Mutations in an antibody Fv designed against an archaeal winged helix-turn-helix domain

The target is an ArnR1-like winged helix-turn-helix domain-containing protein from a Candidatus Bathyarchaeota archaeon, and the sequence used may be just one domain of it.

Target sequence: MVDGLAGKRRGRIEIMMDILDRASKGMNKTDIGYGANLNLNMVNGYLPLLMKRGLIVRVDGETGDIFRITQKGRKVLKNYREIEKIT

Starting Fv: VH: QVQLQQSGPEDVKPGASVKISCKASGYTFSTDTFVYNWVKQSPGKGLEWLAHIENPNSITYNPSLKSRATLTVDKSSSTVYLELRSLTSEDSSVYYCARLIVISGELVSKYWGQGTTVTVSS VL: DIVMTQTPSSLPVSLGDQASISCRSSQSLVDDDGDNYLEWYLQKPGQSPKLLIYKASNLLSGVPDRFSGSGSGTDFTLKISRVEAEDLGIYYCFQTYDDIRTFGAGTKLELK

Predicted starting complex, target first:
């Protein structure tokens, strides 16, 4: 339902998966926030958690640090998407 | 620009362990990044991929290592270590580290160490 | 494991020749976005391997444009339009599609 979706906030897991999706090819912190519709405080809270769990890695980019989904993170995201399809 | 310096040659006996270091320097980016491939080359033979580390909690080892290898990171010195245990003569090889960066959305092994020769002899 | 088959194993050339090296994978290396997870490396005598091409066809900055990569899925080709002395050495293809990464056996580019 569109009206239901319009009034519903994302859960913590959904936000984490949105971040993983945005980081699929690598993205800086600012652009992750913009793309996942998160303010900087939220990004600064979620990125360390995701890195500690081995789902995102900080890696050198051409002009600065890039946050990129790991192989483990891709598997988690794929499993999440499959579960979401049946619900 | 970025340079990878590996530890010197190792001459060891069968059953021993070695710990090869790979120290990054000269880079202008964060020292908190540790994305590497490790590669082996036996005398007169081709390249064999050994391991990929994206962080301490995301490491993939070639099954051919039979759980004899461990990668660790020392952030304070920008160094990655490859430990190989229970060595045999088949482990005599040159070992390379390669540091990955993102170029146009892809992780690529742009920087390579000079190689570390390990010789296992009785 | 994904098997990478390179041909030929040795490629004798004269300077100025065109060279062509083939790499075939036992499984497709292309993802849903159309990206081919195939890289080409050159190892000159006494040196570390050096990346030349990523995603099958993209030249790394600083690699001469006489090098080109092509192919998709399971069949890939590296071409050198005019071989120079600095191009001699062993060329390897490398797949990063699978968690367990694999090299081809190598192709030695050498003078006749």
């Amino acid at each position: 339902m569109v009206d239901g979706l319009a009034g519903k906030r994302r859960g913590r897991i959904e936000i984490m998966m949105d971040i993983l999706d945005r980081a699929s090819k690598g993205m800086n912190k600012t652009d992750i926030g913009y793309g996942a519709n998160l303010n900087l405080n939220m990004v600064n809270g979620y990125l360390p958690l995701l890195m500690k769990r081995g789902l995102i890695v900080r890696v050198d980019g051409e002009t600065g640090d890039i946050f990129r989904i790991t192989q483990k993170g891709r598997k988690v995201l794929k499993n999440y998407r499959e579960i979401e399809k049946i619900t | 620009q970025v340079q990878l310096q590996q530890s010197g040659p190792e001459d060891v006996k069968p059953g021993a362990s070695v710990k090869i270091s790979c120290k990054a320097s000269g880079y202008t980016f964060s020292t908190d990044t540790f994305v590497y491939n490790w590669v082996k080359q036996s005398p007169g033979k081709g390249l064999e991929w050994l391991a990929h580390i994206e962080n301490p909690n995301s490491i993939t080892y070639n099954p051919s290592l039979k759980s004899r290898a461990t990668l660790t990171v020392d952030k304070s010195s920008s160094t990655v270590y490859l430990e190989l245990r229970s060595l045999t003569s088949e482990d005599s090889s040159v070992y390379y580290c390669a540091r990955l960066i993102v170029i146009s959305g892809e992780l690529v092994s742009k920087y390579w160490g000079q190689g570390t020769t390990v010789t296992v002899s009785s | 494991d994904i098997v990478m088959t390179q041909t030929p194993s040795s490629l004798p050339v004269s300077l100025g020749d065109q060279a062509s090296i083939s790499c075939r994978s036992s499984q497709s290396l292309v993802d849903d976005d159309g990206d081919n997870y195939l890289e080409w490396y050159l190892q000159k005598p006494g040196q570390s391997p050096k990346l030349l091409i990523y995603k099958a066809s993209n030249l790394l900055s600083g690699v001469p444009d006489r090098f080109s990569g092509s192919g998709s899925g399971t069949d890939f080709t590296l071409k050198i339009s005019r071989v120079e002395a600095e191009d001699l050495g062993i060329y390897y293809c490398f797949q990063t599609y699978d968690d367990i990464r694999t090299f081809g056996a190598g192709t030695k580019l050498e003078l006749k």

The site centres on two strands, which carry Val57, Arg58, Val59 and Asp60, then Asp65, Ile66 and Arg68. Beside them lie the loop residue Lys25 and helical residues including Met51, Gln71, Arg74 and Lys75. All structures and binding effects described here are computed, and none has been measured. Antibody residues are marked heavy or light and numbered sequentially along each chain; unmarked residues belong to the target.

Round 1 mutates heavy serine 30 to lysine and heavy threonine 33 to valine, both in CDR-H1. The serine hydrogen-bonds to Asp65, while the threonine packs on Arg58, Val59 and Asp60 and hydrogen-bonds to Asp60. With both mutations, the Fv is predicted to bind about as strongly as the starting design, which remains the running best. The lysine forms salt bridges with Asp60 and Asp65 but sits near the like-charged Arg58, and the valine packs only on Arg58. Gains and losses may cancel.

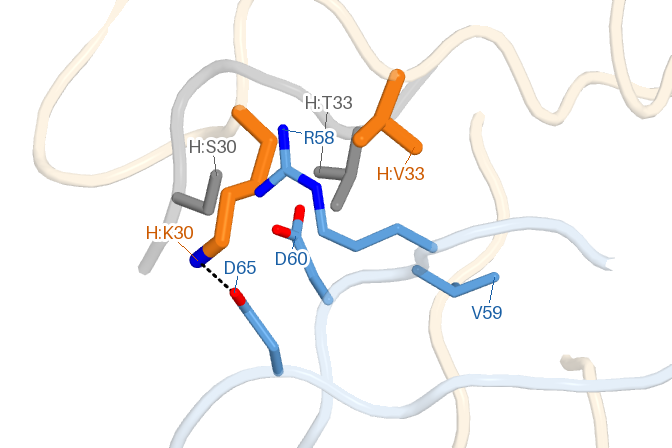
Heavy serine 30 to lysine and threonine 33 to valine near Arg58, Val59, Asp60 and Asp65, with old side chains gray, new ones orange and target residues blue. Here and below, any dashes link polar atoms that lie close in one sampled model; a bond that most other predictions lack is treated as absent in the text.

Round 2 mutates heavy asparagine 55 to proline and light aspartate 33 to asparagine. The first grazes Met51, Val57 and their neighbours, and the second grazes Lys25. The pair likely makes a far looser binder than the running best and is dropped. No reliable pose emerges. Proline may distort CDR-H2, or the lost charge near Lys25 may matter, but the two cannot be separated.

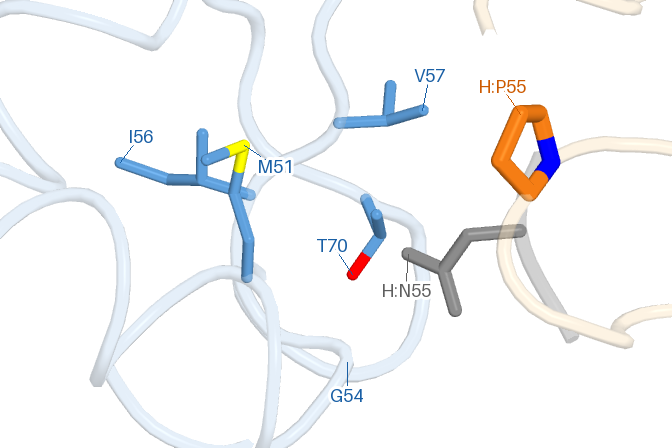
Heavy asparagine 55 to proline, with Met51, Gly54, Ile56, Val57 and Thr70.

Round 3 mutates heavy threonine 60, a CDR-H2 residue that hydrogen-bonds to Gln71, to serine. Against the running best, predicted binding is equivalent, and threonine stays. The serine only brushes Gln71, suggesting that the hydrogen bond contributes little.

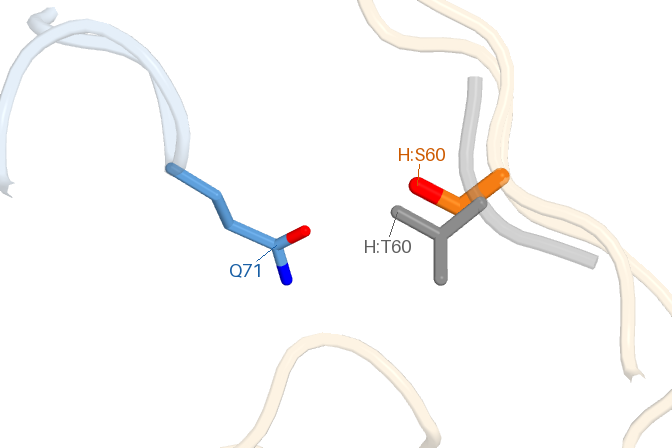
Heavy threonine 60 to serine, with Gln71.

Round 4 mutates heavy serine 30, the partner of Asp65, to phenylalanine. The mutant is expected to bind about as strongly as the running best and is not retained. The ring packs on Asp65 in place of the hydrogen bond, so the position seems to have room for a bulky group.

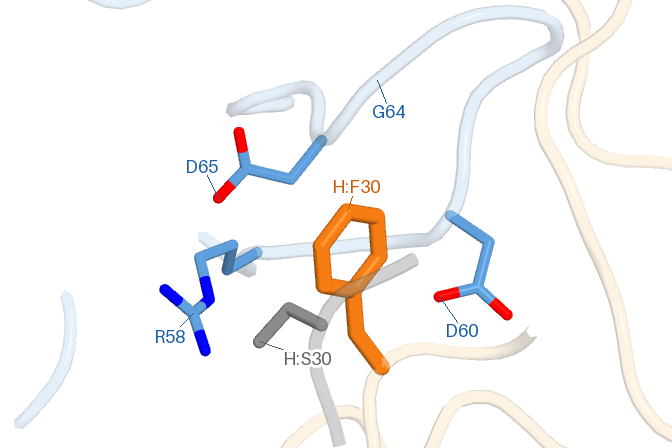
Heavy serine 30 to phenylalanine, with Arg58, Asp60, Gly64 and Asp65.

Round 5 mutates heavy asparagine 57 in CDR-H2, which lightly touches Lys52 and Lys72, to serine. The model makes this a tighter binder, and it becomes the running best. The serine itself only skims Arg53, Gly54 and Lys72. Elsewhere, heavy Ser30 gains a backbone hydrogen bond to Asp60, heavy Thr33 bonds to the Arg58 backbone, and heavy Val35 replaces heavy Glu54 against Val57. The smaller side chain may let the heavy chain settle better on that strand.

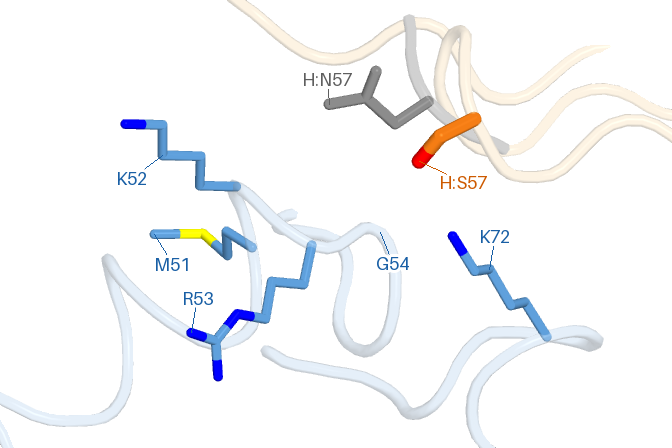
Heavy asparagine 57 to serine, with Met51, Lys52, Arg53, Gly54 and Lys72.

Round 6 mutates heavy leucine 107 in CDR-H3, which packs on Arg68, to proline. Relative to the running best, computed binding is far weaker, and leucine stays. Proline still packs on Arg68, and new hydrogen bonds reach Asp60 and Lys25. However, heavy Thr33 loses the Arg58 backbone, heavy Val35 leaves Val57, and light Asp99 loses its salt bridge with Lys75. Proline's constrained backbone plausibly reshapes the loop and shifts the whole Fv.

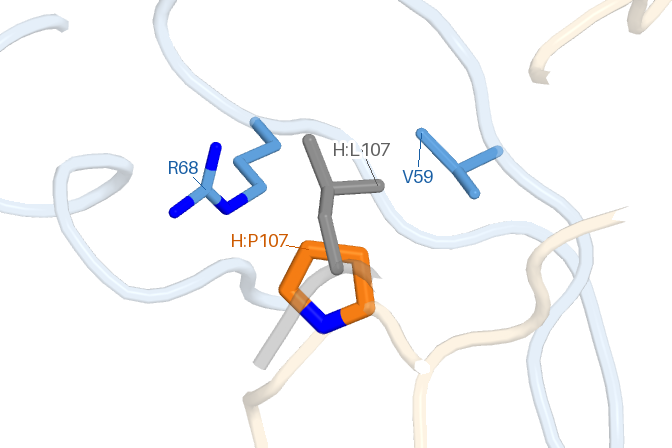
Heavy leucine 107 to proline, with Val59 and Arg68.

Round 7 mutates heavy threonine 60 to valine and heavy leucine 107 to aspartate, residues that contact Gln71 and Arg68, respectively. So changed, the Fv is predicted to bind far less strongly, and both mutations are discarded. The model finds no dependable pose. Although aspartate could in principle pair with Arg68, a charge may be poorly tolerated beside the nonpolar Val59. The loss of the threonine hydroxyl could also contribute.

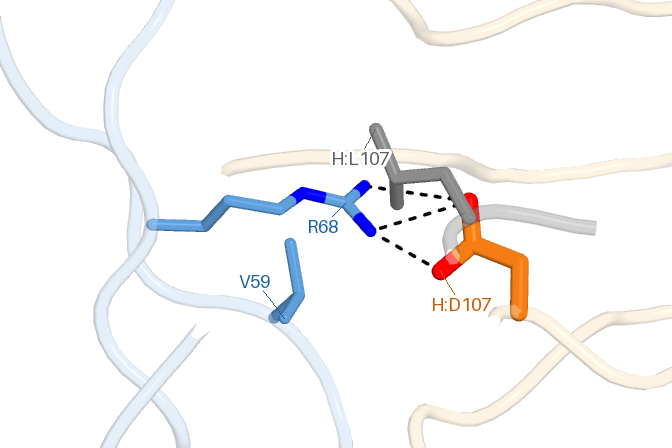
Heavy leucine 107 to aspartate, with Val59 and Arg68.

Round 8 mutates heavy threonine 33 to phenylalanine. The threonine packs on Arg58 and Val59 and hydrogen-bonds to the Arg58 backbone. The mutation likely gives a far looser binder and is set aside. The ring makes only glancing contact with the strand, although heavy Asn55 gains a hydrogen bond to the Met51 backbone. Since the similarly sized valine was tolerated in round 1, albeit alongside another mutation, bulk is a likelier problem than the missing hydroxyl.

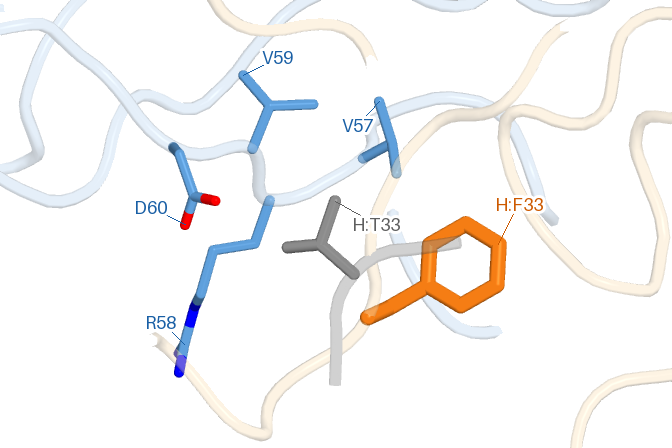
Heavy threonine 33 to phenylalanine, with Val57, Arg58, Val59 and Asp60.

Round 9 mutates heavy glutamate 106 in CDR-H3 to glutamine. The glutamate paired with Lys25 in the starting design but has no consistent contact in the running best. In this comparison, predicted binding is stronger, and the mutant becomes the running best. The glutamine only brushes Arg68, but the backbone of neighbouring heavy Gly105 now hydrogen-bonds to that arginine. Removing an unpaired charge may let the loop lie closer to the target.

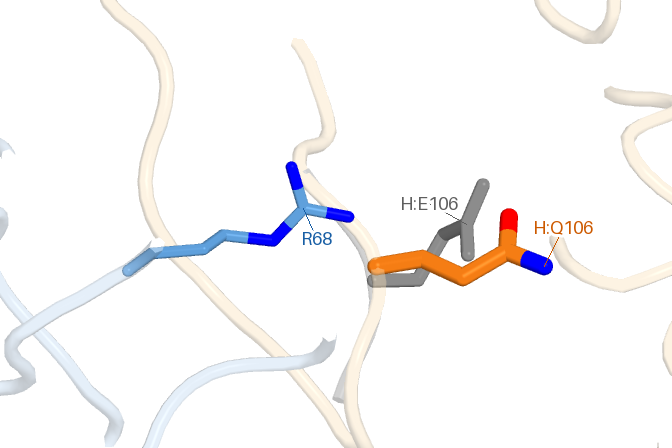
Heavy glutamate 106 to glutamine, with Arg68.

Round 10 mutates heavy phenylalanine 29 in CDR-H1, which has marginal contact with Asp60, to leucine. The Fv is expected to bind about as strongly as before, and phenylalanine stays. Leucine makes no lasting contact, and heavy Ser30 loses its hydrogen bonds to Asp60 and Asp65, which suggests that those bonds are dispensable.

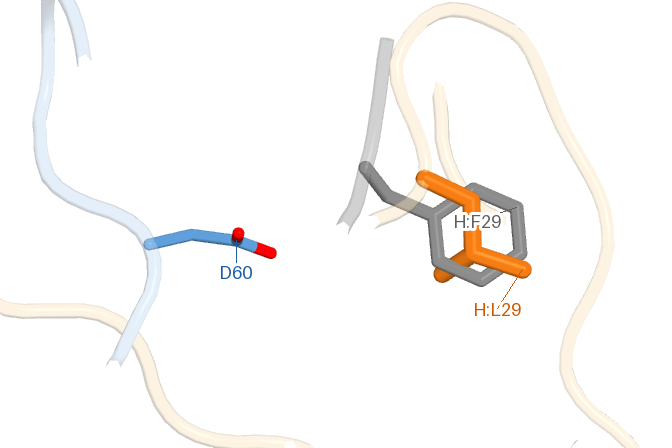
Heavy phenylalanine 29 to leucine, with Asp60.

Round 11 mutates heavy leucine 100 in CDR-H3, which grazes Val59, to valine. This likely makes a looser binder than the running best and is not kept. Valine grazes Val59 too, and heavy Asp32 gains packing on Arg58, so the contacts do not explain the decline. The leucine may help support the loop's shape.

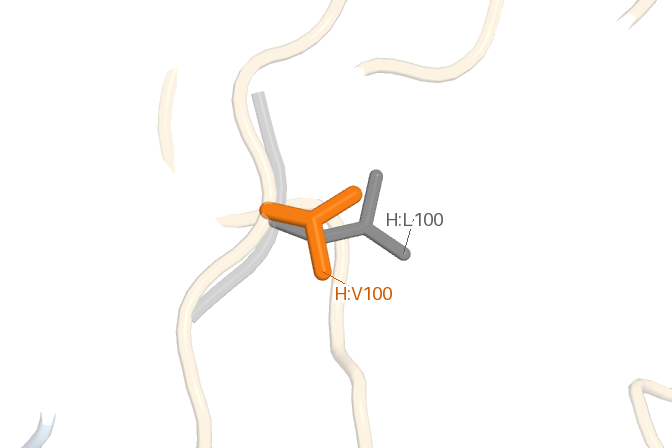
Heavy leucine 100 to valine, with no target residue close enough to be drawn.

Round 12 mutates heavy valine 102 in CDR-H3 to isoleucine. The valine packs on Val59 and Ile66 and shares a backbone-to-backbone hydrogen bond with Asp60. Against the running best, modelled binding is equivalent, and valine stays in this round. Isoleucine keeps those contacts and also reaches Arg68, so this patch apparently accepts either branched hydrophobic residue.

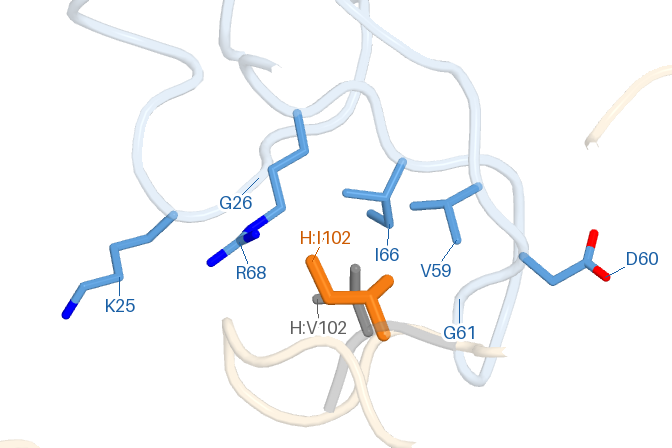
Heavy valine 102 to isoleucine, with Val59, Asp60, Ile66 and Arg68 among the surrounding residues.

Round 13 mutates heavy serine 30 to lysine, this time alone. The serine now hydrogen-bonds to both Asp60 and Asp65. The mutant is predicted to bind about as strongly as the running best and is not adopted. The lysine holds no stable contact, unlike in round 1. With serine, lysine and phenylalanine faring alike, this position seems to contribute little.

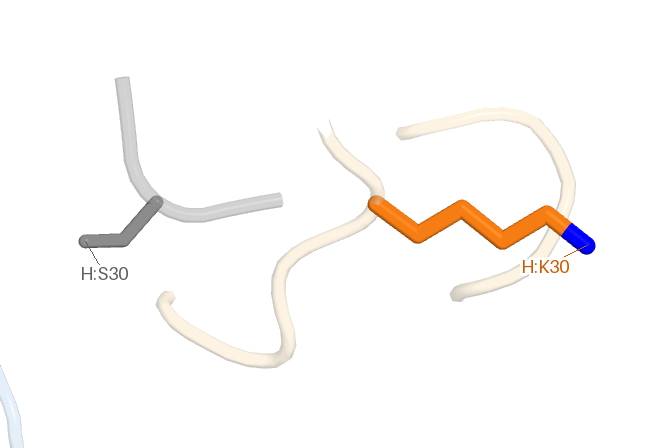
Heavy serine 30 to lysine, with the old binder laid onto the new pose and no target residue close enough to be drawn.

Round 14 mutates heavy isoleucine 103 in CDR-H3, which packs on Glu62, to leucine. The binder is likely neither tighter nor looser, and isoleucine stays. Leucine packs on Glu62 as well, so the branching pattern seems unimportant here. A new hydrogen bond from heavy Ser58 to the Lys72 backbone brings no evident benefit.

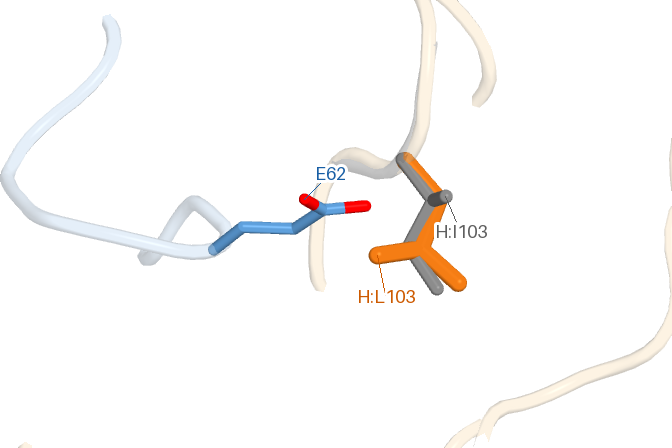
Heavy isoleucine 103 to leucine, with Glu62.

Round 15 mutates heavy serine 57, which skims Arg53, Gly54 and Lys72, to aspartate. Compared with the running best, predicted binding is equivalent, and serine stays. Aspartate lightly touches the same residues and Lys52 but forms no salt bridge. Because it is about as large as the original asparagine, size alone cannot explain round 5; the nearby positive charges may compensate for its bulk.

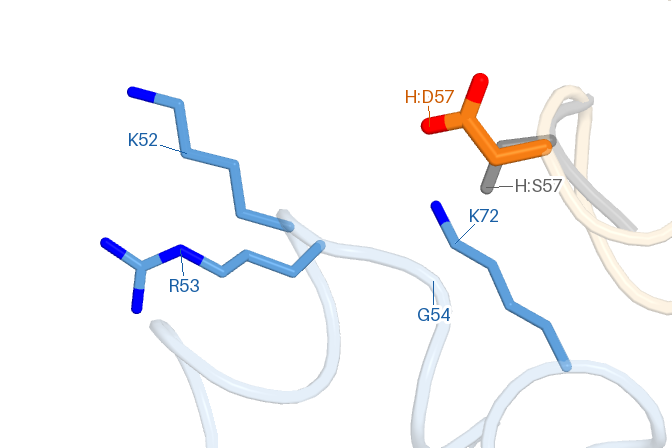
Heavy serine 57 to aspartate, with Lys52, Arg53, Gly54 and Lys72.

Round 16 mutates light arginine 101 in CDR-L3, which hydrogen-bonds to Gln71, to tyrosine. The Fv is expected to bind about as strongly, and arginine stays. Tyrosine also hydrogen-bonds to Gln71, so the positive charge appears unnecessary.

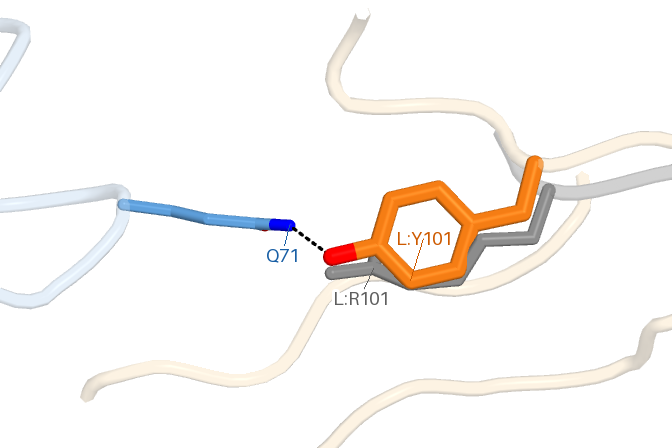
Light arginine 101 to tyrosine, with Gln71.

Round 17 mutates heavy glutamate 54 to serine and heavy valine 102 to isoleucine. The glutamate, in CDR-H2, packs on Thr70 and hydrogen-bonds to the Gln71 backbone, while the valine contacts Val59, Asp60 and Ile66. Together they likely make a tighter binder, which becomes the running best. The serine packs on Val57, and the isoleucine again adds Arg68. Heavy Thr33 trades the Arg58 backbone for a hydrogen bond to Asp60, which heavy Ser30 releases, and heavy Asp32 packs on Arg58 while nearing the like-charged Asp65. Isoleucine alone was neutral in round 12, pointing to the serine, either by itself or in combination. A small, uncharged residue may suit the surface around Val57 better than glutamate.

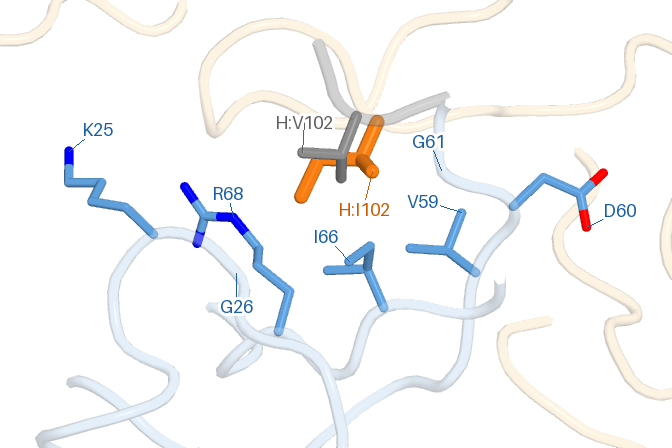
Heavy valine 102 to isoleucine, with Val59, Asp60, Ile66, Arg68 and nearby loop residues.

The best design overall thus carries four heavy-chain mutations: glutamate 54 to serine, asparagine 57 to serine, valine 102 to isoleucine and glutamate 106 to glutamine. It is predicted to bind far more strongly than the starting design, and its interface is modelled with confidence.

Final Fv: VH: QVQLQQSGPEDVKPGASVKISCKASGYTFSTDTFVYNWVKQSPGKGLEWLAHISNPSSITYNPSLKSRATLTVDKSSSTVYLELRSLTSEDSSVYYCARLIIISGQLVSKYWGQGTTVTVSS VL: DIVMTQTPSSLPVSLGDQASISCRSSQSLVDDDGDNYLEWYLQKPGQSPKLLIYKASNLLSGVPDRFSGSGSGTDFTLKISRVEAEDLGIYYCFQTYDDIRTFGAGTKLELK

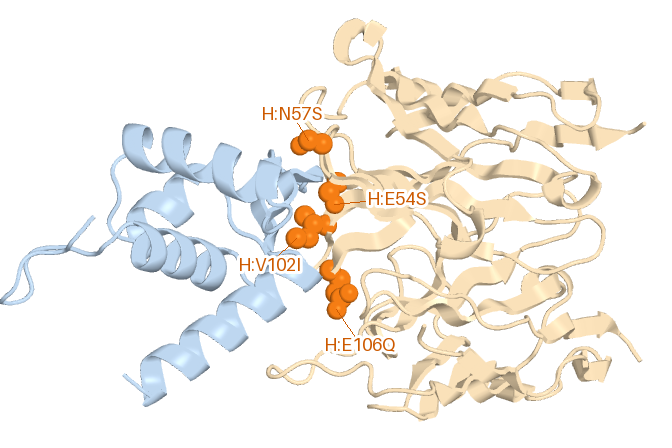
The final complex, with the target pale blue, the binder pale orange and side chains that differ from the start as orange spheres.

For this target, the predictions favor hydrophobic cover over Val57, Val59, Ile66 and the Arg68 side chain, supplied by heavy Val35, valine or isoleucine at heavy 102, and heavy Leu107. They favor a compact residue at heavy 33, leucine at heavy 100, serine or aspartate at heavy 57, and uncharged polar residues at heavy 106 and probably heavy 54. Charged partners in the final model surround this core: heavy Arg99 pairs with Asp60, heavy Asp32 with Arg58, and light Asp31, Asp33 and Asp35 with Lys25, although none was tested alone. Heavy 30 and 103 and light 101 tolerate the substitutions tried. The predictions disfavor an aromatic ring at heavy 33, proline at heavy 107 and valine at heavy 100. Proline at heavy 55, asparagine at light 33, valine at heavy 60 and aspartate at heavy 107 also warrant caution, though each was tried only as part of a pair.